# A nanobody at the surface of MraZ

A loop glutamate, its acidic side chain set among aromatic neighbours, marks the nanobody-binding site modelled here on the transcriptional regulator MraZ from Candidatus Woykebacteria. All structures and binding outcomes below are computer predictions, not measurements.

Target sequence: MFLGEHPTTLDDKRRLYLPKKIRDFLKNSELVFSRGFESCIFVWLREDWERANQKNLDNPITDLGARNIRRYLFSGAEILLADKLGRCLVPDHLTKYAHLKSEIVLIGAGDHFEIWDKELWNQYFDILEAQ

Starting nanobody: QVQLQESGGGSVQAGGSLKLSCAASGRTFSIYNVGWFRQAPGQDREFVATITPLGSTVYADSVKGRFTISRDNAKNTGYLQMNSLKPEDTAVYYCAAFRFLRASGFKLRSYWGQGTQVTVSS

Predicted structure:
Amino acid sequence: MFLGEHPTTLDDKRRLYLPKKIRDFLKNSELVFSRGFESCIFVWLREDWERANQKNLDNPITDLGARNIRRYLFSGAEILLADKLGRCLVPDHLTKYAHLKSEIVLIGAGDHFEIWDKELWNQYFDILEAQ
Amino acid sequence: QVQLQESGGGSVQAGGSLKLSCAASGRTFSIYNVGWFRQAPGQDREFVATITPLGSTVYADSVKGRFTISRDNAKNTGYLQMNSLKPEDTAVYYCAAFRFLRASGFKLRSYWGQGTQVTVSS
Repeated sequence: MFLGEHPTTLDDKRRLYLPKKIRDFLKNSELVFSRGFESCIFVWLREDWERANQKNLDNPITDLGARNIRRYLFSGAEILLADKLGRCLVPDHLTKYAHLKSEIVLIGAGDHFEIWDKELWNQYFDILEAQ
Repeated sequence: QVQLQESGGGSVQAGGSLKLSCAASGRTFSIYNVGWFRQAPGQDREFVATITPLGSTVYADSVKGRFTISRDNAKNTGYLQMNSLKPEDTAVYYCAAFRFLRASGFKLRSYWGQGTQVTVSS
């Protein structure tokens, strides 16, 4: 289970350093990177992503609007591995989608974690409070 | 509750331009992604473009370079500027506002407009 906020960095070759707590949990598993709901990147263990989507595959999607939105979100998904130094090469289109600069925060969301630009994470929190 | 109303549709010659608007009710618009989807007769509704609350955009390959999505959160309005229109762009265009609820992990909340017709004649 992914919890908390974990500062890290993205280098000039789009390599994201995974903090030790995250690396220890991942144990060289395949990761699914996809567009997040807001200018961020979702990261799942492949097995968890497949298990979550198995429920949807076993039942017809009854809301055509939801199916179309989901198709958009997952059309850019990629399967990646961390290297032996605990770094992931983040796809260019996802770094642009999330507006990633060098200062990154990883956000635990229970069954997945999220890659956020540090400044945008703070802005997102402000948007939610303006509710 | 978010209520959406599209406007700006109509008929235009190939090569022309139209700008669609999606007016939203309420102050909650700013936390939603805005999307445009379209449906031609006898076809499934397809993705056109999206913009996040923080301004990230994604376009379908078929419209890249011709369409521009934007939003004005102060006016609770999303826009789709459509340039270099082709007969293949003829469809009903739907605005959507959507977000995923983090507490539910993956539960989608979405609202849809009733659609506006765009017709492009050759």

Numbering runs sequentially along each chain, without an antibody scheme. Mutations are always in the binder, and residues given three-letter names are the target's unless marked otherwise. Each mutant is built on, and compared with, the best design so far.

## CDR1 and CDR2

The first mutation is leucine 54 to phenylalanine, in CDR2, where the leucine rests against Ser39, Leu120, Tyr124 and Ile127. This form of the binder is predicted to grip the target more tightly, and the mutation is kept. The ring leaves Ile127 but reaches Trp116 and Gln123, while its backbone hydrogen-bonds to His99. It probably fills this largely hydrophobic patch better.

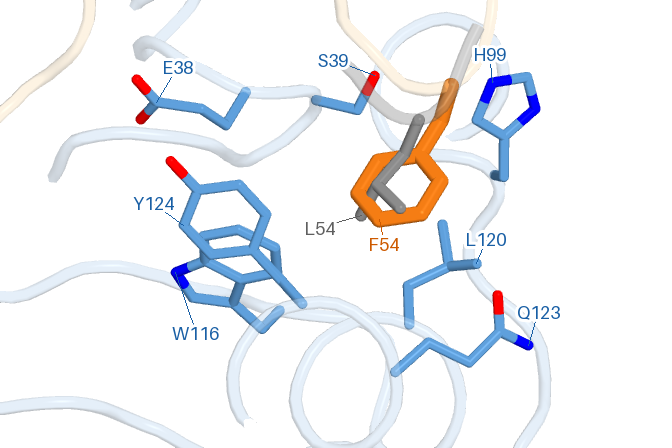
Leucine 54 to phenylalanine near Ser39, Leu120 and Tyr124, with the old side chain gray, the new one orange and target residues blue. These views use one predicted model apiece and draw its polar contacts as dashes; the description keeps to bonds found in a majority of the models.

Isoleucine 31 to threonine alters a CDR1 residue that lies along Tyr124, Ile127, Leu128 and Gln131 and makes a backbone hydrogen bond to Tyr124. Assuming the binder acquires it, the complex is expected to be less stable. Threonine retains only Ile127 and Leu128, suggesting that a smaller, more polar side chain covers this helix poorly.

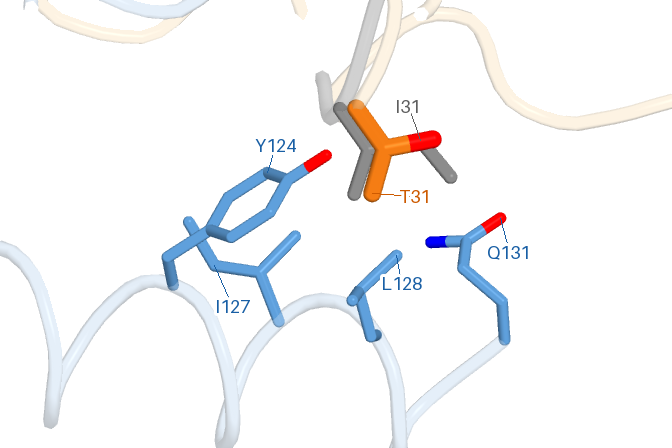
Isoleucine 31 to threonine beside Tyr124, Ile127, Leu128 and Gln131.

Phenylalanine 54 to tyrosine adds a hydroxyl to the ring that meets Ser39, Trp116, Leu120, Gln123 and Tyr124. With it, predicted binding comes out far weaker, and no reliable complex forms. The hydroxyl may find neither room nor a partner.

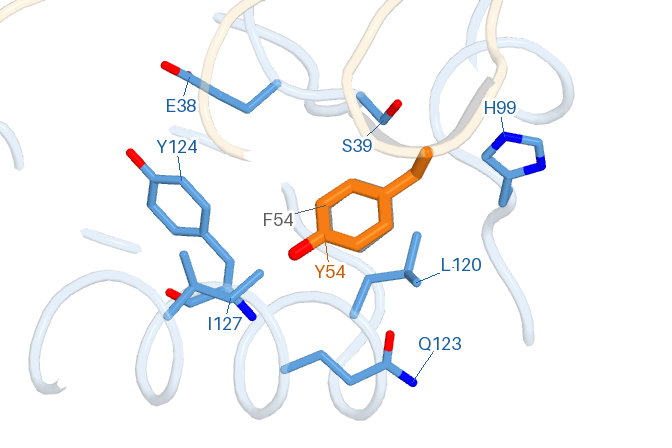
Phenylalanine 54 to tyrosine near Ser39, His99, Leu120 and Tyr124.

Serine 56 to phenylalanine replaces a CDR2 residue hydrogen-bonded to Ser39, His99 and the Tyr97 backbone. The mutation greatly weakens predicted binding, leaving the binder's placement uncertain. A phenyl ring cannot supply the hydroxyl's bonds and is probably too bulky here.

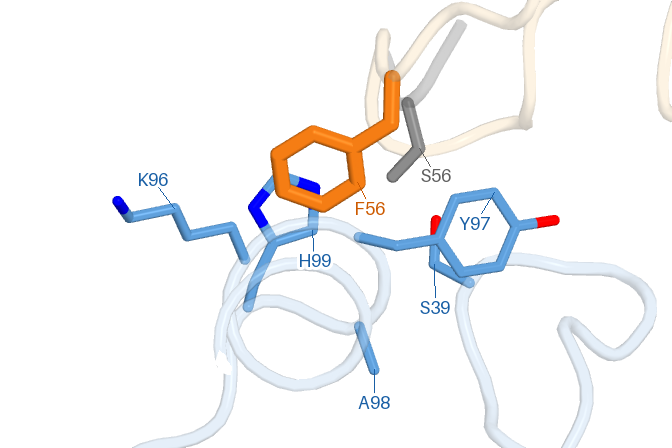
Serine 56 to phenylalanine, laid onto the earlier design's pose, near Ser39, Tyr97 and His99.

Asparagine 33 to lysine changes a CDR1 residue that hydrogen-bonds to Glu38, the loop glutamate, and to its backbone. When this is modelled, the complex is strongly destabilized and has no dependable geometry. Lysine complements the charge but may be too long for the space.

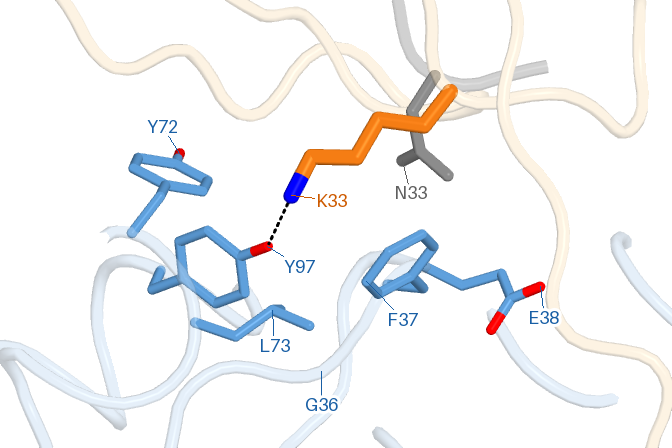
Asparagine 33 to lysine beside the target's Phe37 and Glu38.

## CDR3 and the neighbouring loops

The next mutant combines two CDR3 mutations, arginine 102 to tyrosine and phenylalanine 106 to methionine. The arginine forms salt bridges with Glu38 and Glu114, and the phenylalanine touches Ala109. One would expect this mutant to bind far more weakly, and it docks without confidence. Loss of the salt bridges is a plausible cause, though the two effects cannot be separated.

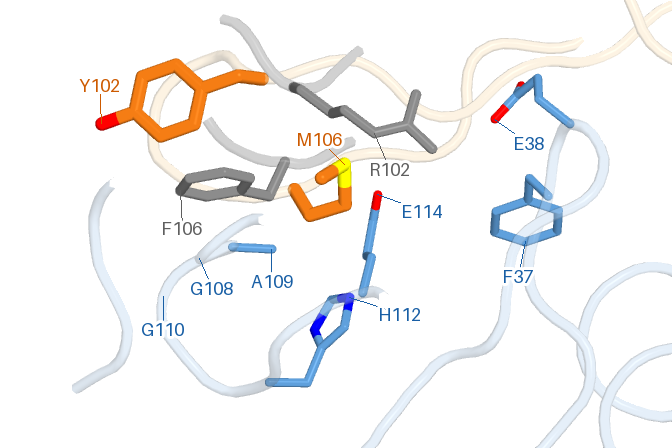
Arginine 102 to tyrosine and phenylalanine 106 to methionine, laid onto the earlier design's pose, near Glu38, Ala109 and Glu114.

Isoleucine 31 to histidine is paired with serine 56 to histidine, replacing the residues that face the Tyr124 helix and the Ser39, Tyr97 and His99 cluster, respectively. This form is predicted to grip far less tightly, with no credible bound arrangement. Imidazole may be too polar at 31, too large at 56, or both.

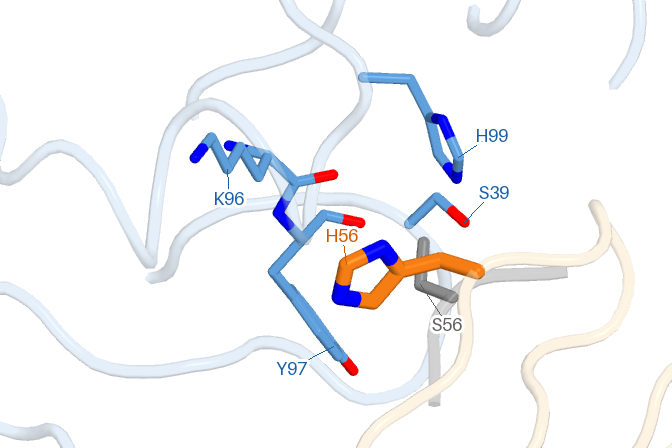
Serine 56 to histidine near Ser39, Tyr97 and His99.

Lysine 107 to arginine accompanies serine 110 to phenylalanine, both in CDR3. The lysine has no persistent target contact, whereas the serine hydrogen-bonds to Asp63. Assuming the binder acquires both, the complex is predicted to be more stable, and both are carried forward. The arginine also lacks a lasting contact, but the ring settles against Asp63 and Ala66. In the binder's framework, Phe37 gains contact with the target's Gly65, and Phe47 with Asn68 and Ile69. Better packing along this helix is the likely explanation, although neither mutation is tested alone.

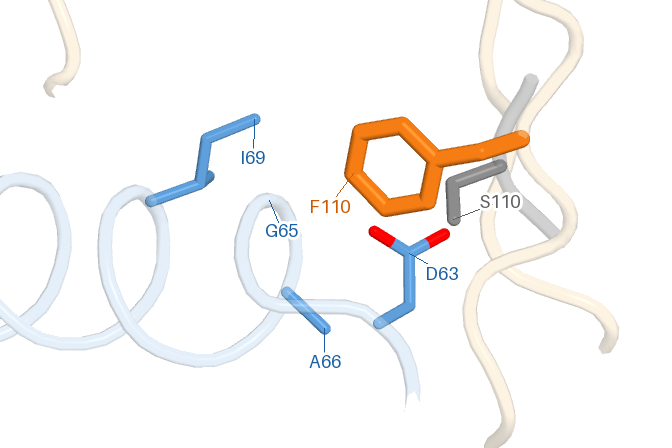
Serine 110 to phenylalanine beside Asp63, Gly65, Ala66 and Ile69.

Tyrosine 59 to phenylalanine removes a hydroxyl from a CDR2 residue that only grazes Tyr72. Computed binding comes out about equal to that of the best design so far, and the mutation is not adopted. The new ring is just as peripheral, so the hydroxyl probably contributes little.

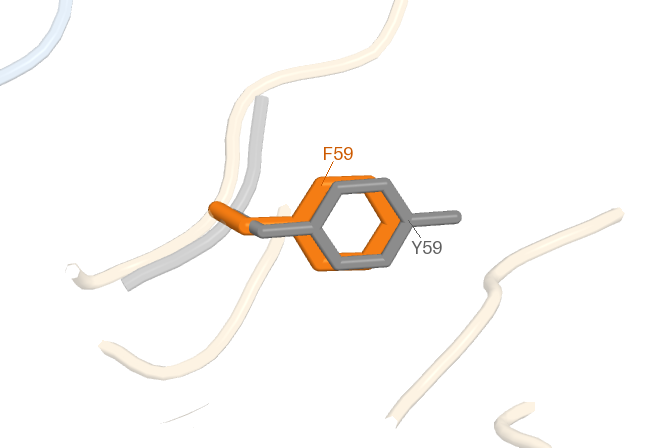
Tyrosine 59 to phenylalanine, with no target residue close enough to be drawn.

## The surface around Ser39

Phenylalanine 54 to threonine replaces the ring now lying against Ser39, Leu120, Gln123 and Tyr124. It sharply weakens predicted binding, and the model cannot place the binder reliably. A short polar side chain presumably leaves the patch unfilled.

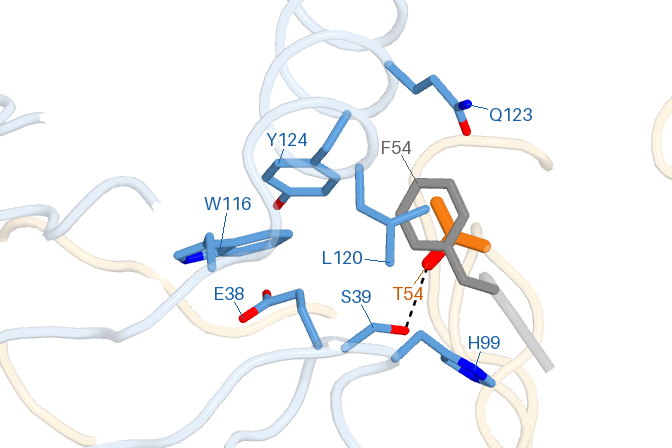
Phenylalanine 54 to threonine near Ser39, Leu120, Gln123 and Tyr124.

Phenylalanine 54 to leucine, at the same patch, comes with phenylalanine 106 to leucine, where the ring contacts Ala109, Asp111 and His112. When the pair is modelled, the complex is greatly destabilized. The leucine at 54 reaches only Ser39 and Leu120, the one at 106 shifts to Trp44, and the binder's Ile31 loses Tyr124. This fits the earlier preference for phenylalanine at 54, but either mutation may contribute.

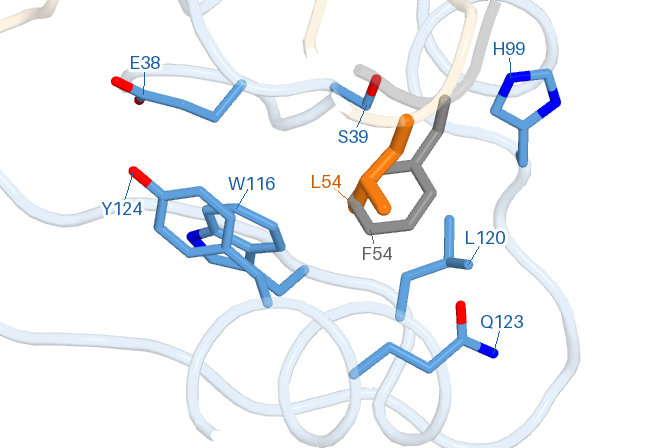
Phenylalanine 54 to leucine near Ser39, Leu120 and Tyr124.

Threonine 52 to glycine, in CDR2, joins leucine 108 to phenylalanine, in CDR3. The threonine touches Glu38 and hydrogen-bonds to Ser39, while the leucine meets the target's Phe37 and Ala66. One would expect this mutant to bind more weakly. Glycine only brushes Ser39, whereas the new ring keeps the leucine's partners. The missing threonine side chain is thus the likelier cause, though it is not isolated.

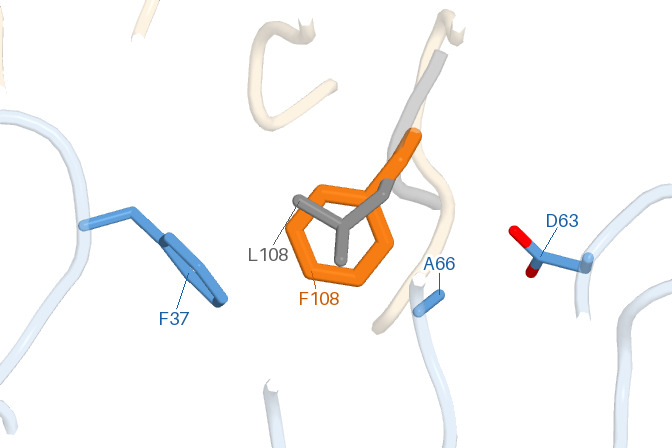
Leucine 108 to phenylalanine beside the target's Phe37, Asp63 and Ala66.

## Around Glu38

Asparagine 33 to tyrosine replaces the amide that sits against Glu38 and hydrogen-bonds to it. This form is predicted to grip much less tightly and finds no convincing position on the target. As with lysine, crowding is a plausible reason.

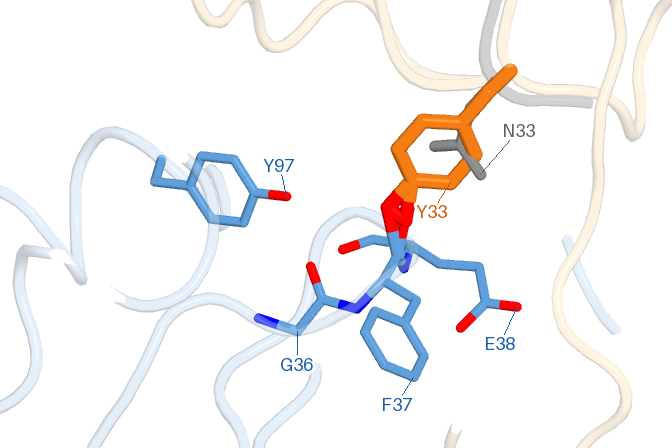
Asparagine 33 to tyrosine near the target's Gly36, Phe37 and Glu38.

Arginine 102 to glutamate reverses the charge of a residue that pairs with Glu38 and Glu114 and hydrogen-bonds to the backbone of the target's Phe37. Assuming the binder acquires it, the complex is expected to be less stable. The glutamate makes no sustained contact, probably because the acidic pair repels it.

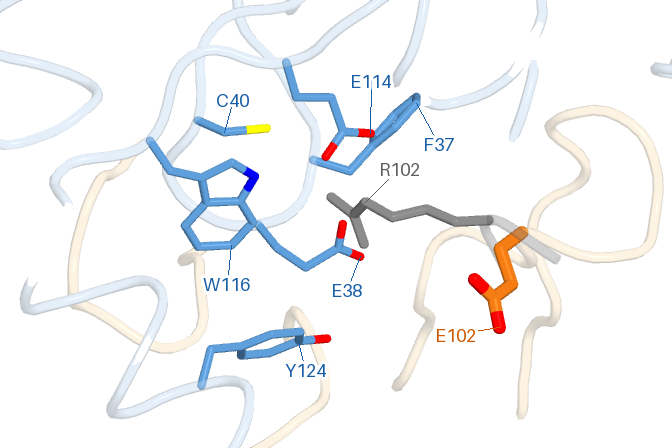
Arginine 102 to glutamate near Glu38 and Glu114.

Asparagine 33 to serine shortens the side chain bonded to Glu38. With it, predicted binding comes out about the same, and asparagine is retained. Serine hydrogen-bonds instead to the backbone of the target's Phe37. Small size and polarity therefore seem to matter more than the particular bond to Glu38.

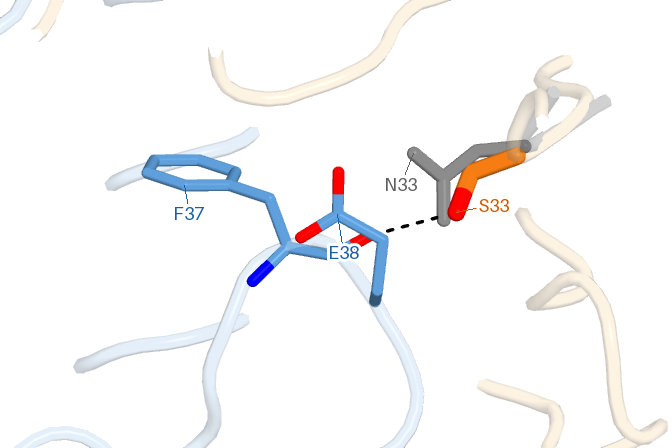
Asparagine 33 to serine beside the target's Phe37 and Glu38.

## The aromatic residues of CDR3

Phenylalanine 110 to aspartate replaces the ring that covers Asp63 and Ala66. It severely weakens computed binding, and no trustworthy complex emerges. The mutation likely both removes packing and sets a negative charge beside Asp63.

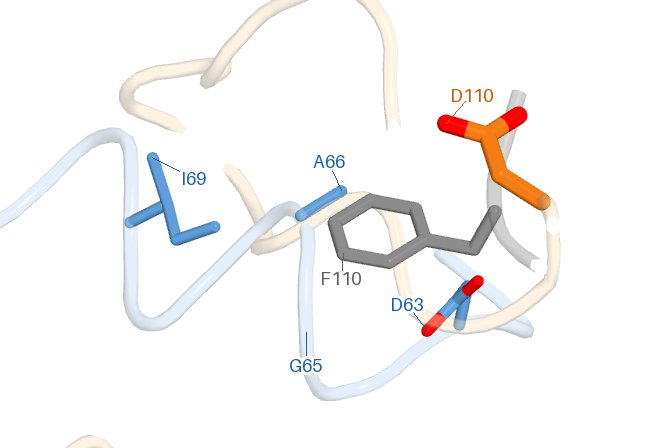
Phenylalanine 110 to aspartate, laid onto the earlier design's pose, near Asp63, Ala66 and Ile69.

Phenylalanine 100 to tyrosine alters a ring lodged against the target's Phe37, Phe42 and His112, with a backbone hydrogen bond to Glu38. When this is modelled, the complex is stabilized, and the mutation is kept. Tyrosine has the same partners, so the contacts do not explain the gain.

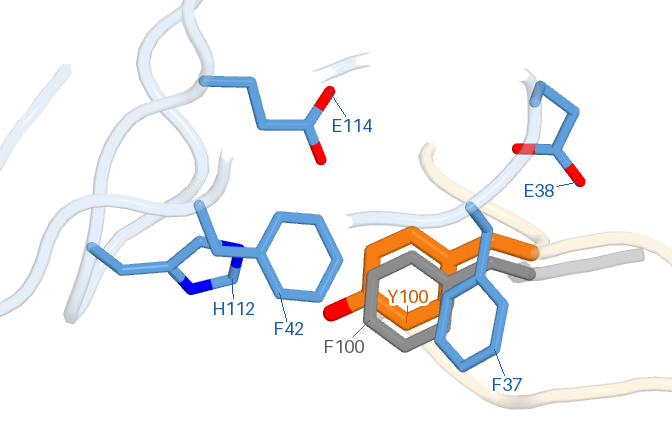
Phenylalanine 100 to tyrosine among the target's Phe37, Glu38, Phe42 and His112.

## The interface as a whole

The best design overall carries leucine 54 to phenylalanine, phenylalanine 100 to tyrosine, lysine 107 to arginine and serine 110 to phenylalanine. Its interface is modelled with confidence, and it is predicted to bind far more strongly than the starting nanobody.

Final nanobody: QVQLQESGGGSVQAGGSLKLSCAASGRTFSIYNVGWFRQAPGQDREFVATITPFGSTVYADSVKGRFTISRDNAKNTGYLQMNSLKPEDTAVYYCAAFRYLRASGFRLRFYWGQGTQVTVSS

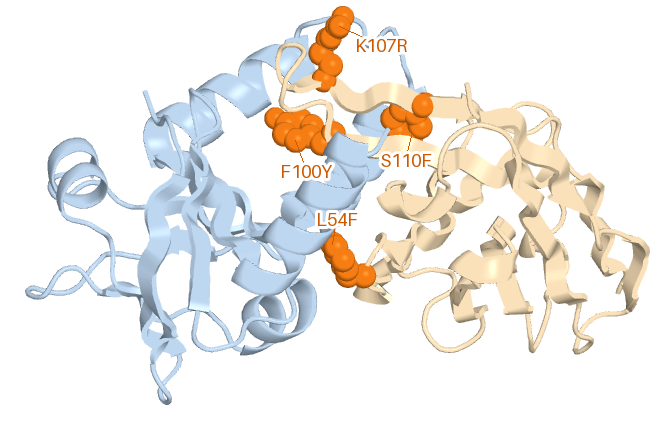
The final complex, with the target pale blue, the binder pale orange and side chains that differ from the start as orange spheres.

The predictions favor a polar centre flanked by hydrophobic packing. At the centre, Glu38 and Glu114 suit an arginine at binder position 102, and the loop bearing Glu38 and Ser39 suits small hydrogen-bonding side chains: asparagine or serine at 33, serine at 56 and probably threonine at 52. On the flanks, they favor isoleucine at 31 and phenylalanine at 54 against the Tyr124 helix, tyrosine at 100 against the target's Phe37 and Phe42, and probably phenylalanine at 110 against Ala66 and Ile69.

The predictions disfavor long or bulky side chains at 33 and 56, acidic ones at 102 and 110, threonine at 31, and either a smaller side chain or an added hydroxyl at 54.